# Designing a minibinder for an MmcQ/YjbR family DNA-binding protein

The surface covered on this MmcQ/YjbR family DNA-binding protein is mostly helical. It has a hydrophobic patch bordered by acidic side chains and, farther along, a stretch rich in arginine. The binder is a 73-residue minibinder with three helices.

Target sequence: MDAAAVRALALGLPEVDEYEHGGLPAFRVRGTRFATMLDAESSTINLMLGEAGIREAAAAWPEHCSERWFAGRLSSARVAFATIEPALLRELVTDAWRNRAPAALRRTLD

Starting binder: GLSPGSLDDREADRRIERESRTEEGKREEAASQRKMFEREARRVEAAGEPSEETLRILAFLRRKFQKALAALQ

The predicted pose of the binder on its target:
């Protein structure tokens, strides 16, 4: 999946808007960030999956996913969106959105 | 250095952690993971000869669903 397709995937989720986080494109649901696009050359996206979700993705798909640590804490999963299967990427992006969305909003995604 | 978004990230994480520990939160997570797994299972059945990667994705989603179910016990 290329960067434009990943952007469209994220923006297709309910109540998502794009903004800049540290000079990079990022996506937030009702003001809470769930993803940061790293530059196009790296073809990676950081997904705010929560600690368990980060560990699970990195363990299951070490060729596409890695743990990202910030300030001594497990902060996100770094995902190579150019090489990962699009169906899996869609599920991971959706999980990141769910991790940050309010409960009432999560129920509308069904 | 820390960005303003990093502080908001911690607040969101704490909220989700609290919600995930409630019985309602556990049921909601299990229902969501069931739908994700079942959707992929139907796609795999429709394909006839799923690729090895497709089967790995299904196994991953199955494991996530099983974990969500176990949390309800």
């Amino acid at each position: 999946m290329d960067a434009a397709a990943v952007r469209a995937l994220a923006l297709g989720l309910p109540e998502v808007d794009e903004y800049e986080h540290g000079g990079l494109p990022a996506f937030r649901v009702r003001g809470t960030r769930f993803a940061t696009m790293l530059d196009a050359e790296s073809s990676t996206i950081n997904l705010m999956l929560g600690e368990a979700g980060i560990r699970e993705a990195a363990a299951a798909w070490p060729e596409h996913c890695s743990e990202r640590w910030f300030a001594g804490r497990l902060s996100s999963a770094r995902v190579a969106f150019a090489t990962i299967e699009p169906a899996l990427l869609r599920e991971l992006v959706t999980d990141a959105w769910r991790n940050r969305a309010p409960a009432a909003l999560r129920r509308t995604l069904d | 250095g820390l960005s303003p978004g990093s502080l908001d990230d911690r607040e969101a994480d704490r909220r989700i952690e609290r919600e995930s520990r409630t019985e309602e939160g556990k049921r909601e997570e299990a229902a969501s993971q069931r739908k994700m797994f079942e959707r992929e299972a139907r796609r795999v059945e429709a394909a006839g000869e799923p690729s090895e990667e497709t089967l790995r994705i299904l196994a991953f989603l199955r494991r996530k669903f099983q974990k969500a179910l176990a949390a309800l016990q």

All structures and binding changes described here are computational predictions, unconfirmed by measurement. Each trial makes one substitution in the current lead, the best design so far, and is compared with it.

At the outset, binder helix 1 lies by the target's Arg33, Asn99, Arg100 and Arg106. Helix 2 runs from Arg107 and Asp110 toward Glu91, and helix 3 covers the patch around the target's Ala60, Trp61 and Leu88.

## Trial 1: F60L

F60L is predicted to hurt binding. The binder's Phe60, in helix 3, rests against the target's Glu56, Ala57, Ala60, Trp61 and Leu88. The leucine variant cannot be placed on the target with confidence, so its contacts are unknown. A smaller, nonaromatic side chain plausibly covers too little of this patch. Phe60 stays.

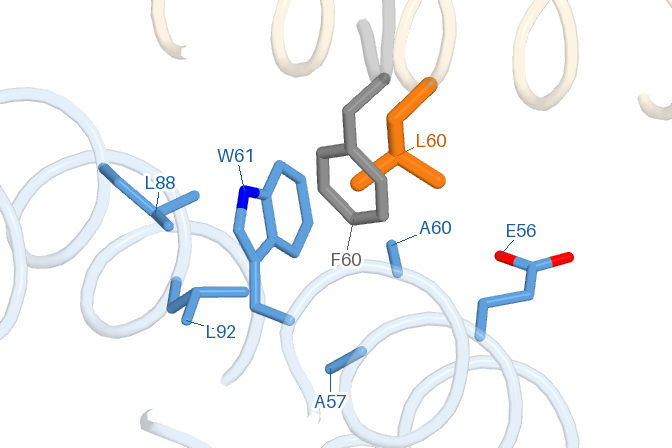
F60L beside target Glu56, Ala57, Ala60, Trp61, Leu88 and Leu92, with the old side chain gray, the new one orange and target residues blue. Throughout, dashed lines are the polar contacts of just the one model drawn; the text goes by what most predictions agree on, which may be fewer bonds.

## Trial 2: G1F

If G1F is tested, it should come out about level with the current lead. This is the binder's N-terminal loop, where neither glycine nor phenylalanine makes lasting contact with the target. The added ring appears to have nothing to bury against, and the substitution is dropped.

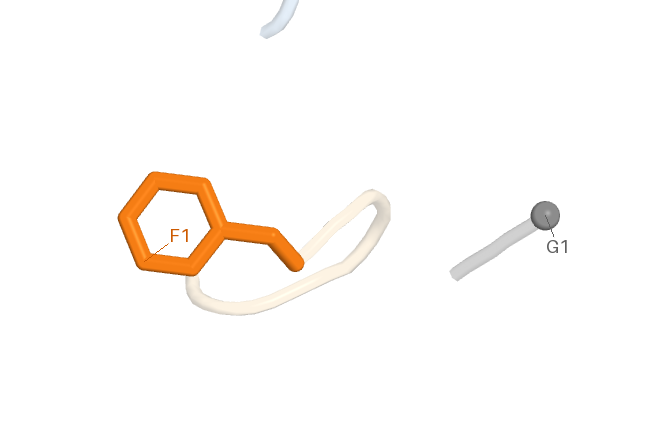
G1F, with the old binder laid onto the new pose and no target residue near enough to draw.

## Trial 3: E24D

Predicted binding for E24D is about equal to that of the current lead. Glu24, in binder helix 2, forms a salt bridge with the target's Arg107. Aspartate keeps the charge but is one carbon shorter and loses the bridge, which suggests that this pair contributes little. Glu24 is retained.

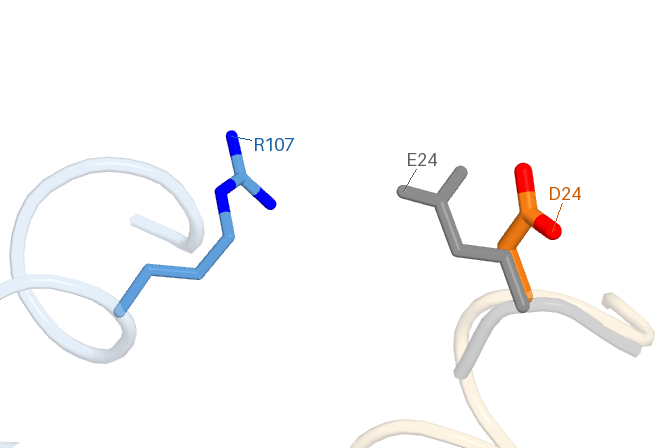
E24D shown with the target's Arg107.

## Trial 4: R39K

R39K is expected to leave binding essentially unchanged. Arg39, also in binder helix 2, pairs with the target's Glu91, whereas lysine finds no stable partner. Salt bridges exposed to water often give little net benefit, and this may be such a case. Arg39 remains.

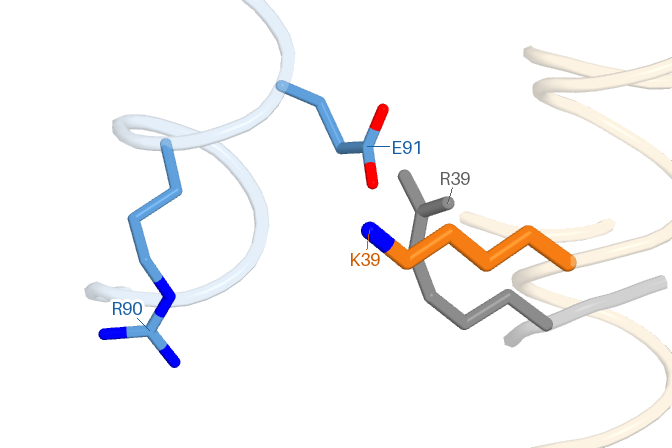
R39K near the target's Arg90 and Glu91.

## Trial 5: F60W

In the predictions, F60W comes out ahead of the current lead. Like phenylalanine, tryptophan lies against the target's Ala60, Trp61 and Leu88, but it trades Glu56 and Ala57 for Leu92. Its larger ring system probably fills the hydrophobic patch more completely.

Elsewhere, the binder's Met36 reaches target Thr94. Binder Glu53 gains a hydrogen bond to target His64, though it also approaches the like-charged Glu85. F60W is carried forward.

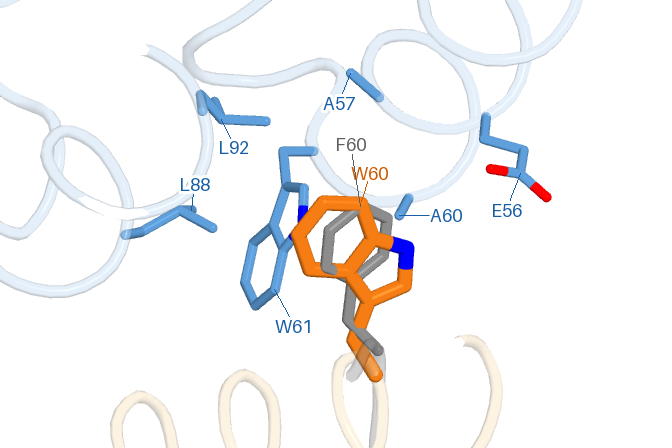
F60W among the target's Glu56, Ala57, Ala60, Trp61, Leu88 and Leu92.

## Trial 6: A12V

Modelled binding for A12V is weaker than that of the current lead. Ala12, in binder helix 1, sits against the target's Arg100. Valine keeps that contact and adds target Thr32, while the binder's Ile16 also meets Arg100. These gains do not explain the outcome. Valine's branched side chain may crowd the site or suit the helix less well. Ala12 stays.

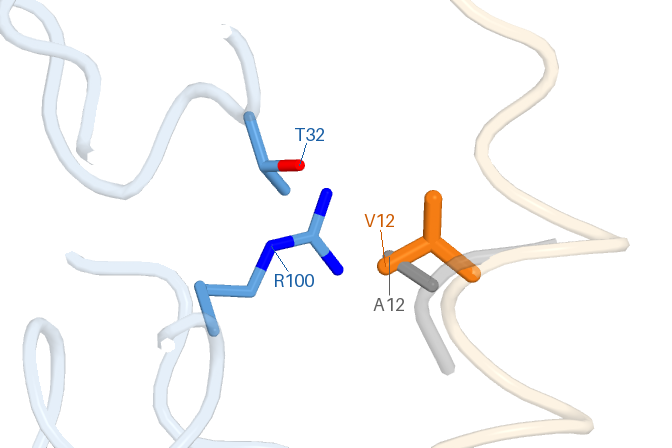
A12V next to the target's Thr32 and Arg100.

## Trial 7: M36H

M36H is predicted to help binding. Met36, in binder helix 2, leans on the target's Glu91, Thr94 and Asp95. Histidine stays against Glu91 and Thr94, lets go of Asp95 and adds a hydrogen bond to Glu91. Binder Ser32 also stops nestling against target Arg98.

A ring that can both pack and donate a hydrogen bond seems better suited to this polar surface than methionine. M36H joins F60W in the current lead.

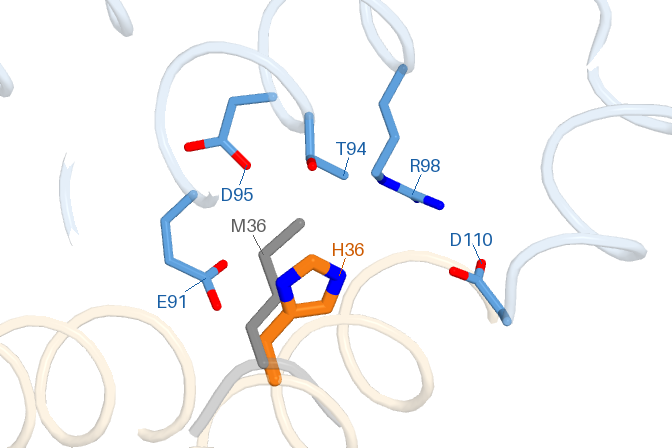
M36H with the target's Glu91, Thr94, Asp95, Arg98 and Asp110.

## Trial 8: D13Q

If D13Q is tested, it should fall behind the current lead. Asp13, in binder helix 1, forms a salt bridge with the target's Arg100. Neutral glutamine makes a hydrogen bond to target Asn99 instead, apparently a poor exchange for a negative charge beside this arginine. Asp13 is kept.

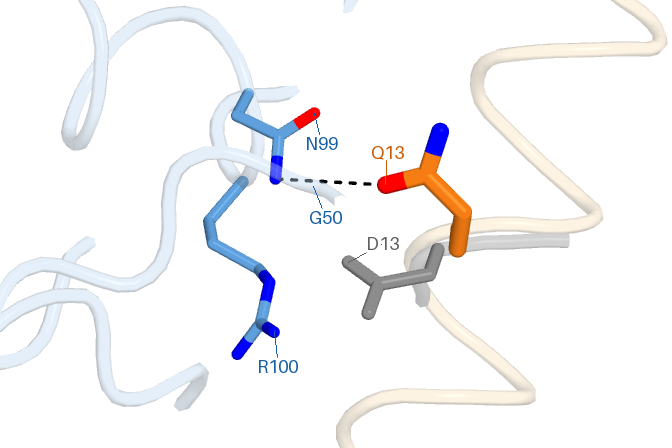
D13Q near the target's Gly50, Asn99 and Arg100.

## Trial 9: E40L

Predicted binding for E40L is worse than that of the current lead. Glu40, in binder helix 2, only grazes the target's Ala87, and leucine makes no consistent contact. So small a change in contacts does not account for the result, although leaving a hydrophobic side chain exposed could carry a cost. The substitution is dropped.

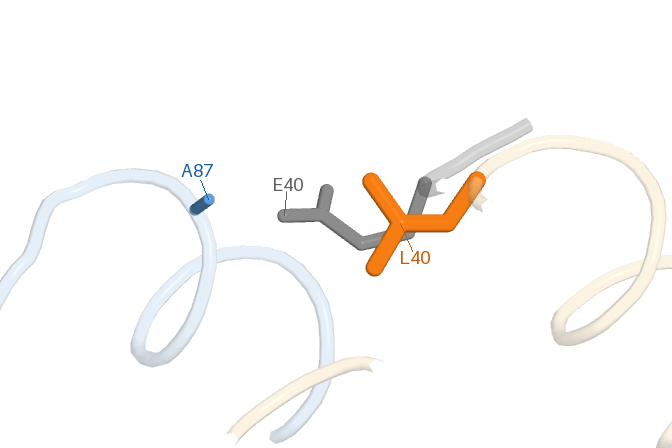
E40L shown with the target's Ala87.

## Trial 10: I57L

I57L is expected to strengthen binding. Ile57, in binder helix 3, touches the target's Trp61, Glu85 and Leu88. Leucine keeps Trp61 and Leu88 but exchanges Glu85 for Ala87 and Glu91. It branches farther from the backbone, which may fit the patch better and favors a helix.

The surroundings shift too. Binder Ser51 gains a hydrogen bond to target Glu85, and binder Glu53 gains one to that residue's backbone. On the other hand, Glu53 nears the like-charged target Glu63, and binder Trp60 loses touch with Leu88. I57L is carried forward with F60W and M36H.

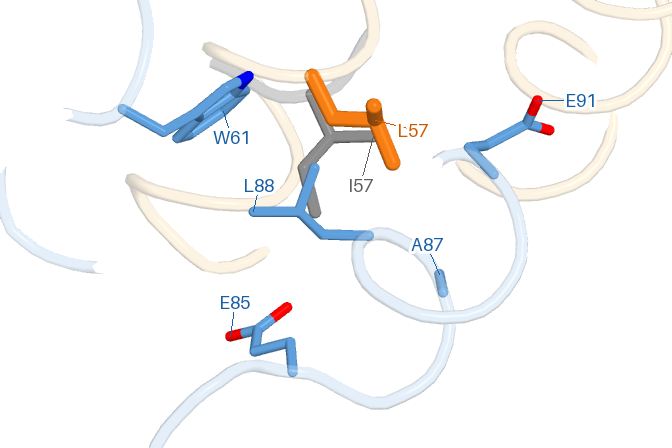
I57L among the target's Trp61, Glu85, Ala87, Leu88 and Glu91.

## Trial 11: W60F

W60F should, by prediction, trail the current lead. The binder's Trp60 now contacts the target's Glu56, Ala60, Trp61 and Leu92. Restoring phenylalanine preserves all of these except Leu92, and binder His36 also loses target Thr94. Together with the earlier trials at this position, this suggests that the patch rewards an aromatic side chain large enough to reach Leu92. Trp60 stays.

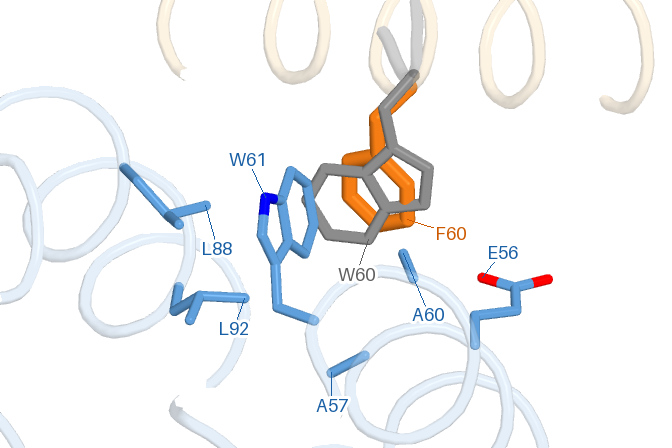
W60F with the target's Glu56, Ala57, Ala60, Trp61, Leu88 and Leu92.

## Trial 12: E29R

Computed binding for E29R is better than that of the current lead. Glu29, in binder helix 2, paired with the target's Arg98 in the starting design but has no persistent contact by this stage, and arginine makes none either.

The gains appear farther along the helix, where His36 forms a hydrogen bond to target Arg98 and Arg39 forms a salt bridge with target Asp110. The effect may be indirect, perhaps a small repositioning of the helix, but the contacts do not reveal how. E29R enters the current lead.

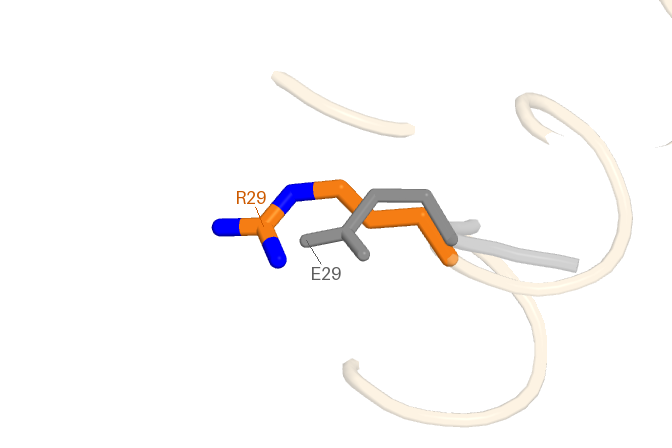
E29R, with no target residue close enough to draw.

## Trial 13: F37Y

F37Y is predicted to make little difference to binding. Neither ring at this position in binder helix 2 engages the target consistently, so the added hydroxyl has no evident partner there. The binder's Ser32 loses its hydrogen bond to target Arg98, and its Arg39 loses the bridge to target Asp110, at no apparent cost. Phe37 remains.

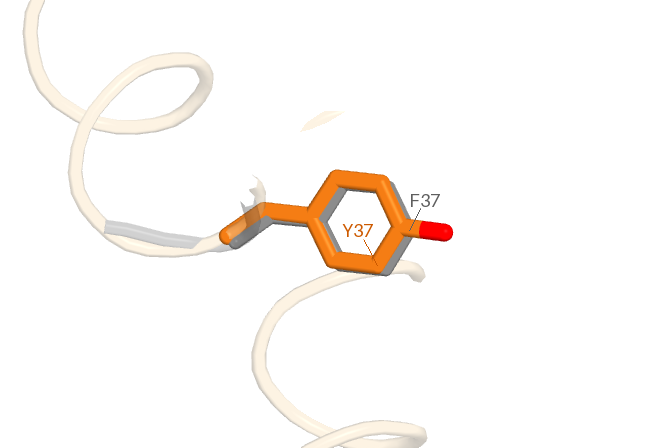
F37Y, with no target residue within drawing range.

## Trial 14: K35N

If K35N is tested, it should roughly match the current lead. Lys35, in binder helix 2, lies along the target's Asp110, which the shorter asparagine only brushes. Binder Asp9 gains packing against target Arg100, while the links from Ser32 to Arg98 and from Arg39 to Asp110 again disappear. The contacts around Asp110 seem dispensable. Lys35 is retained.

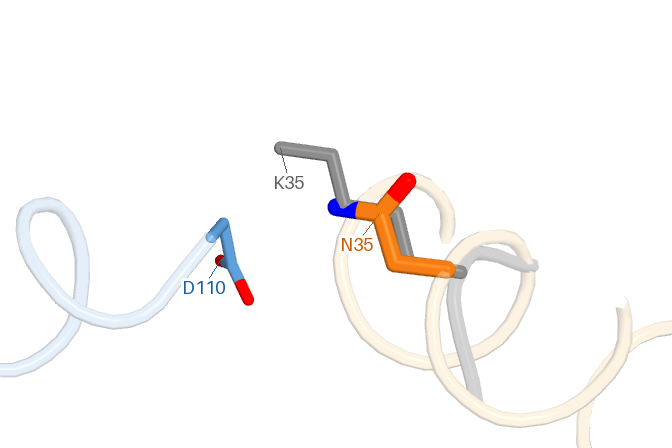
K35N beside the target's Asp110.

## Trial 15: L57R

Modelled binding for L57R is poorer than that of the current lead. The binder's Leu57 sits against the target's Trp61, Ala87 and Leu88. Arginine keeps these and also contacts Glu91, forming a salt bridge with it. That bridge probably fails to repay the cost of putting a charge against a hydrophobic patch.

Other changes may contribute. Binder Glu40 approaches the like-charged Glu91, and binder Asp13, Glu24 and Lys35 lose their links to target Asn99, Arg107 and Asp110, respectively, although Ser32 gains a hydrogen bond to Asp110. Leu57 stays.

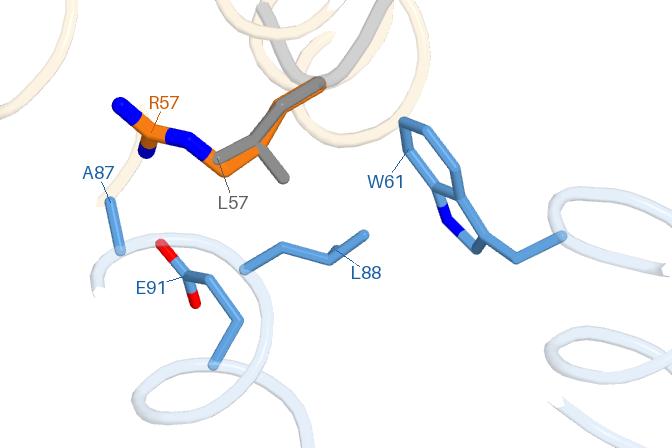
L57R among the target's Trp61, Ala87, Leu88 and Glu91.

## Trial 16: T54A

T54A is expected to leave binding about the same. Thr54, in binder helix 3, forms a hydrogen bond to the target's Glu85. Alanine lacks the hydroxyl and makes only glancing contact. Binder Leu57 picks up target Glu91, and binder Arg39 loses its bridge to target Asp110. The hydrogen bond appears optional, and the substitution is not adopted.

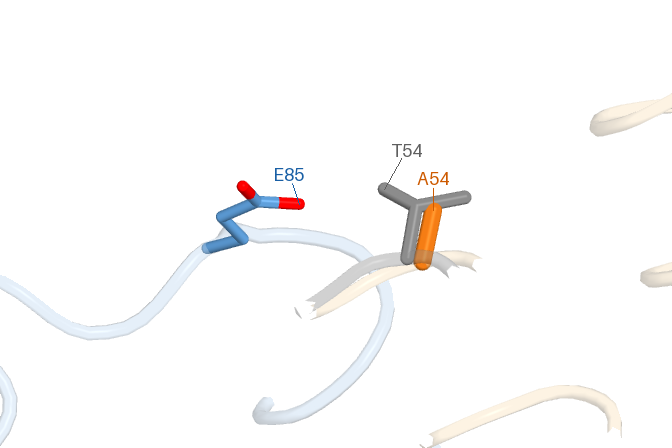
T54A next to the target's Glu85.

## The final design and what the target favors

The best design comes from trial 12 and carries E29R/M36H/I57L/F60W. It is predicted to bind far better than the starting design, and its interface is modelled with confidence.

Final binder: GLSPGSLDDREADRRIERESRTEEGKRERAASQRKHFEREARRVEAAGEPSEETLRLLAWLRRKFQKALAALQ

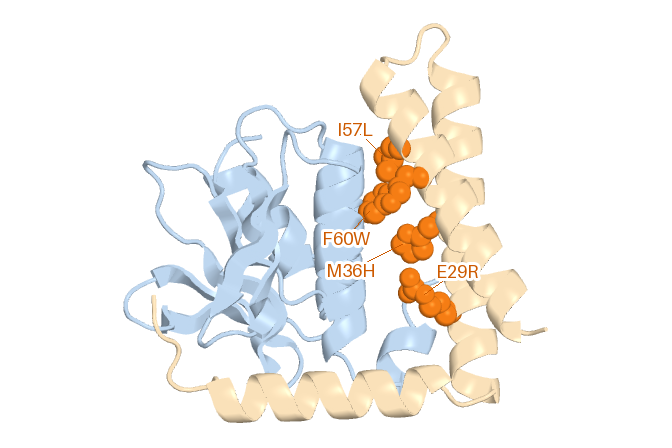
The whole final complex, with the target pale blue, the binder pale orange and side chains that differ from the start as orange spheres.

The predictions favor a hydrophobic anchor on binder helix 3. Position 60 does best with tryptophan, which spans the target's Ala60, Trp61, Leu88 and Leu92 in the final model. Position 57 does best with leucine, against target Trp61, Ala87 and Leu88.

Around that anchor, they favor matched polar chemistry: histidine at binder position 36, hydrogen bonding to target Glu91 and Arg98, and aspartate at 13, facing target Arg100. Alanine is preferred to valine at binder position 12, and arginine to glutamate at 29, though for less certain reasons. The tested substitutions at binder positions 1, 24, 35, 37, 39 and 54 matter little, even when they remove a salt bridge or hydrogen bond.

On these predictions, the changes to avoid in the binder are a smaller side chain at 60, arginine at 57, loss of the charge at 13, valine at 12 and leucine at 40. Extra contacts alone are a poor guide, and the fit of each side chain to the surface it covers appears to count for more.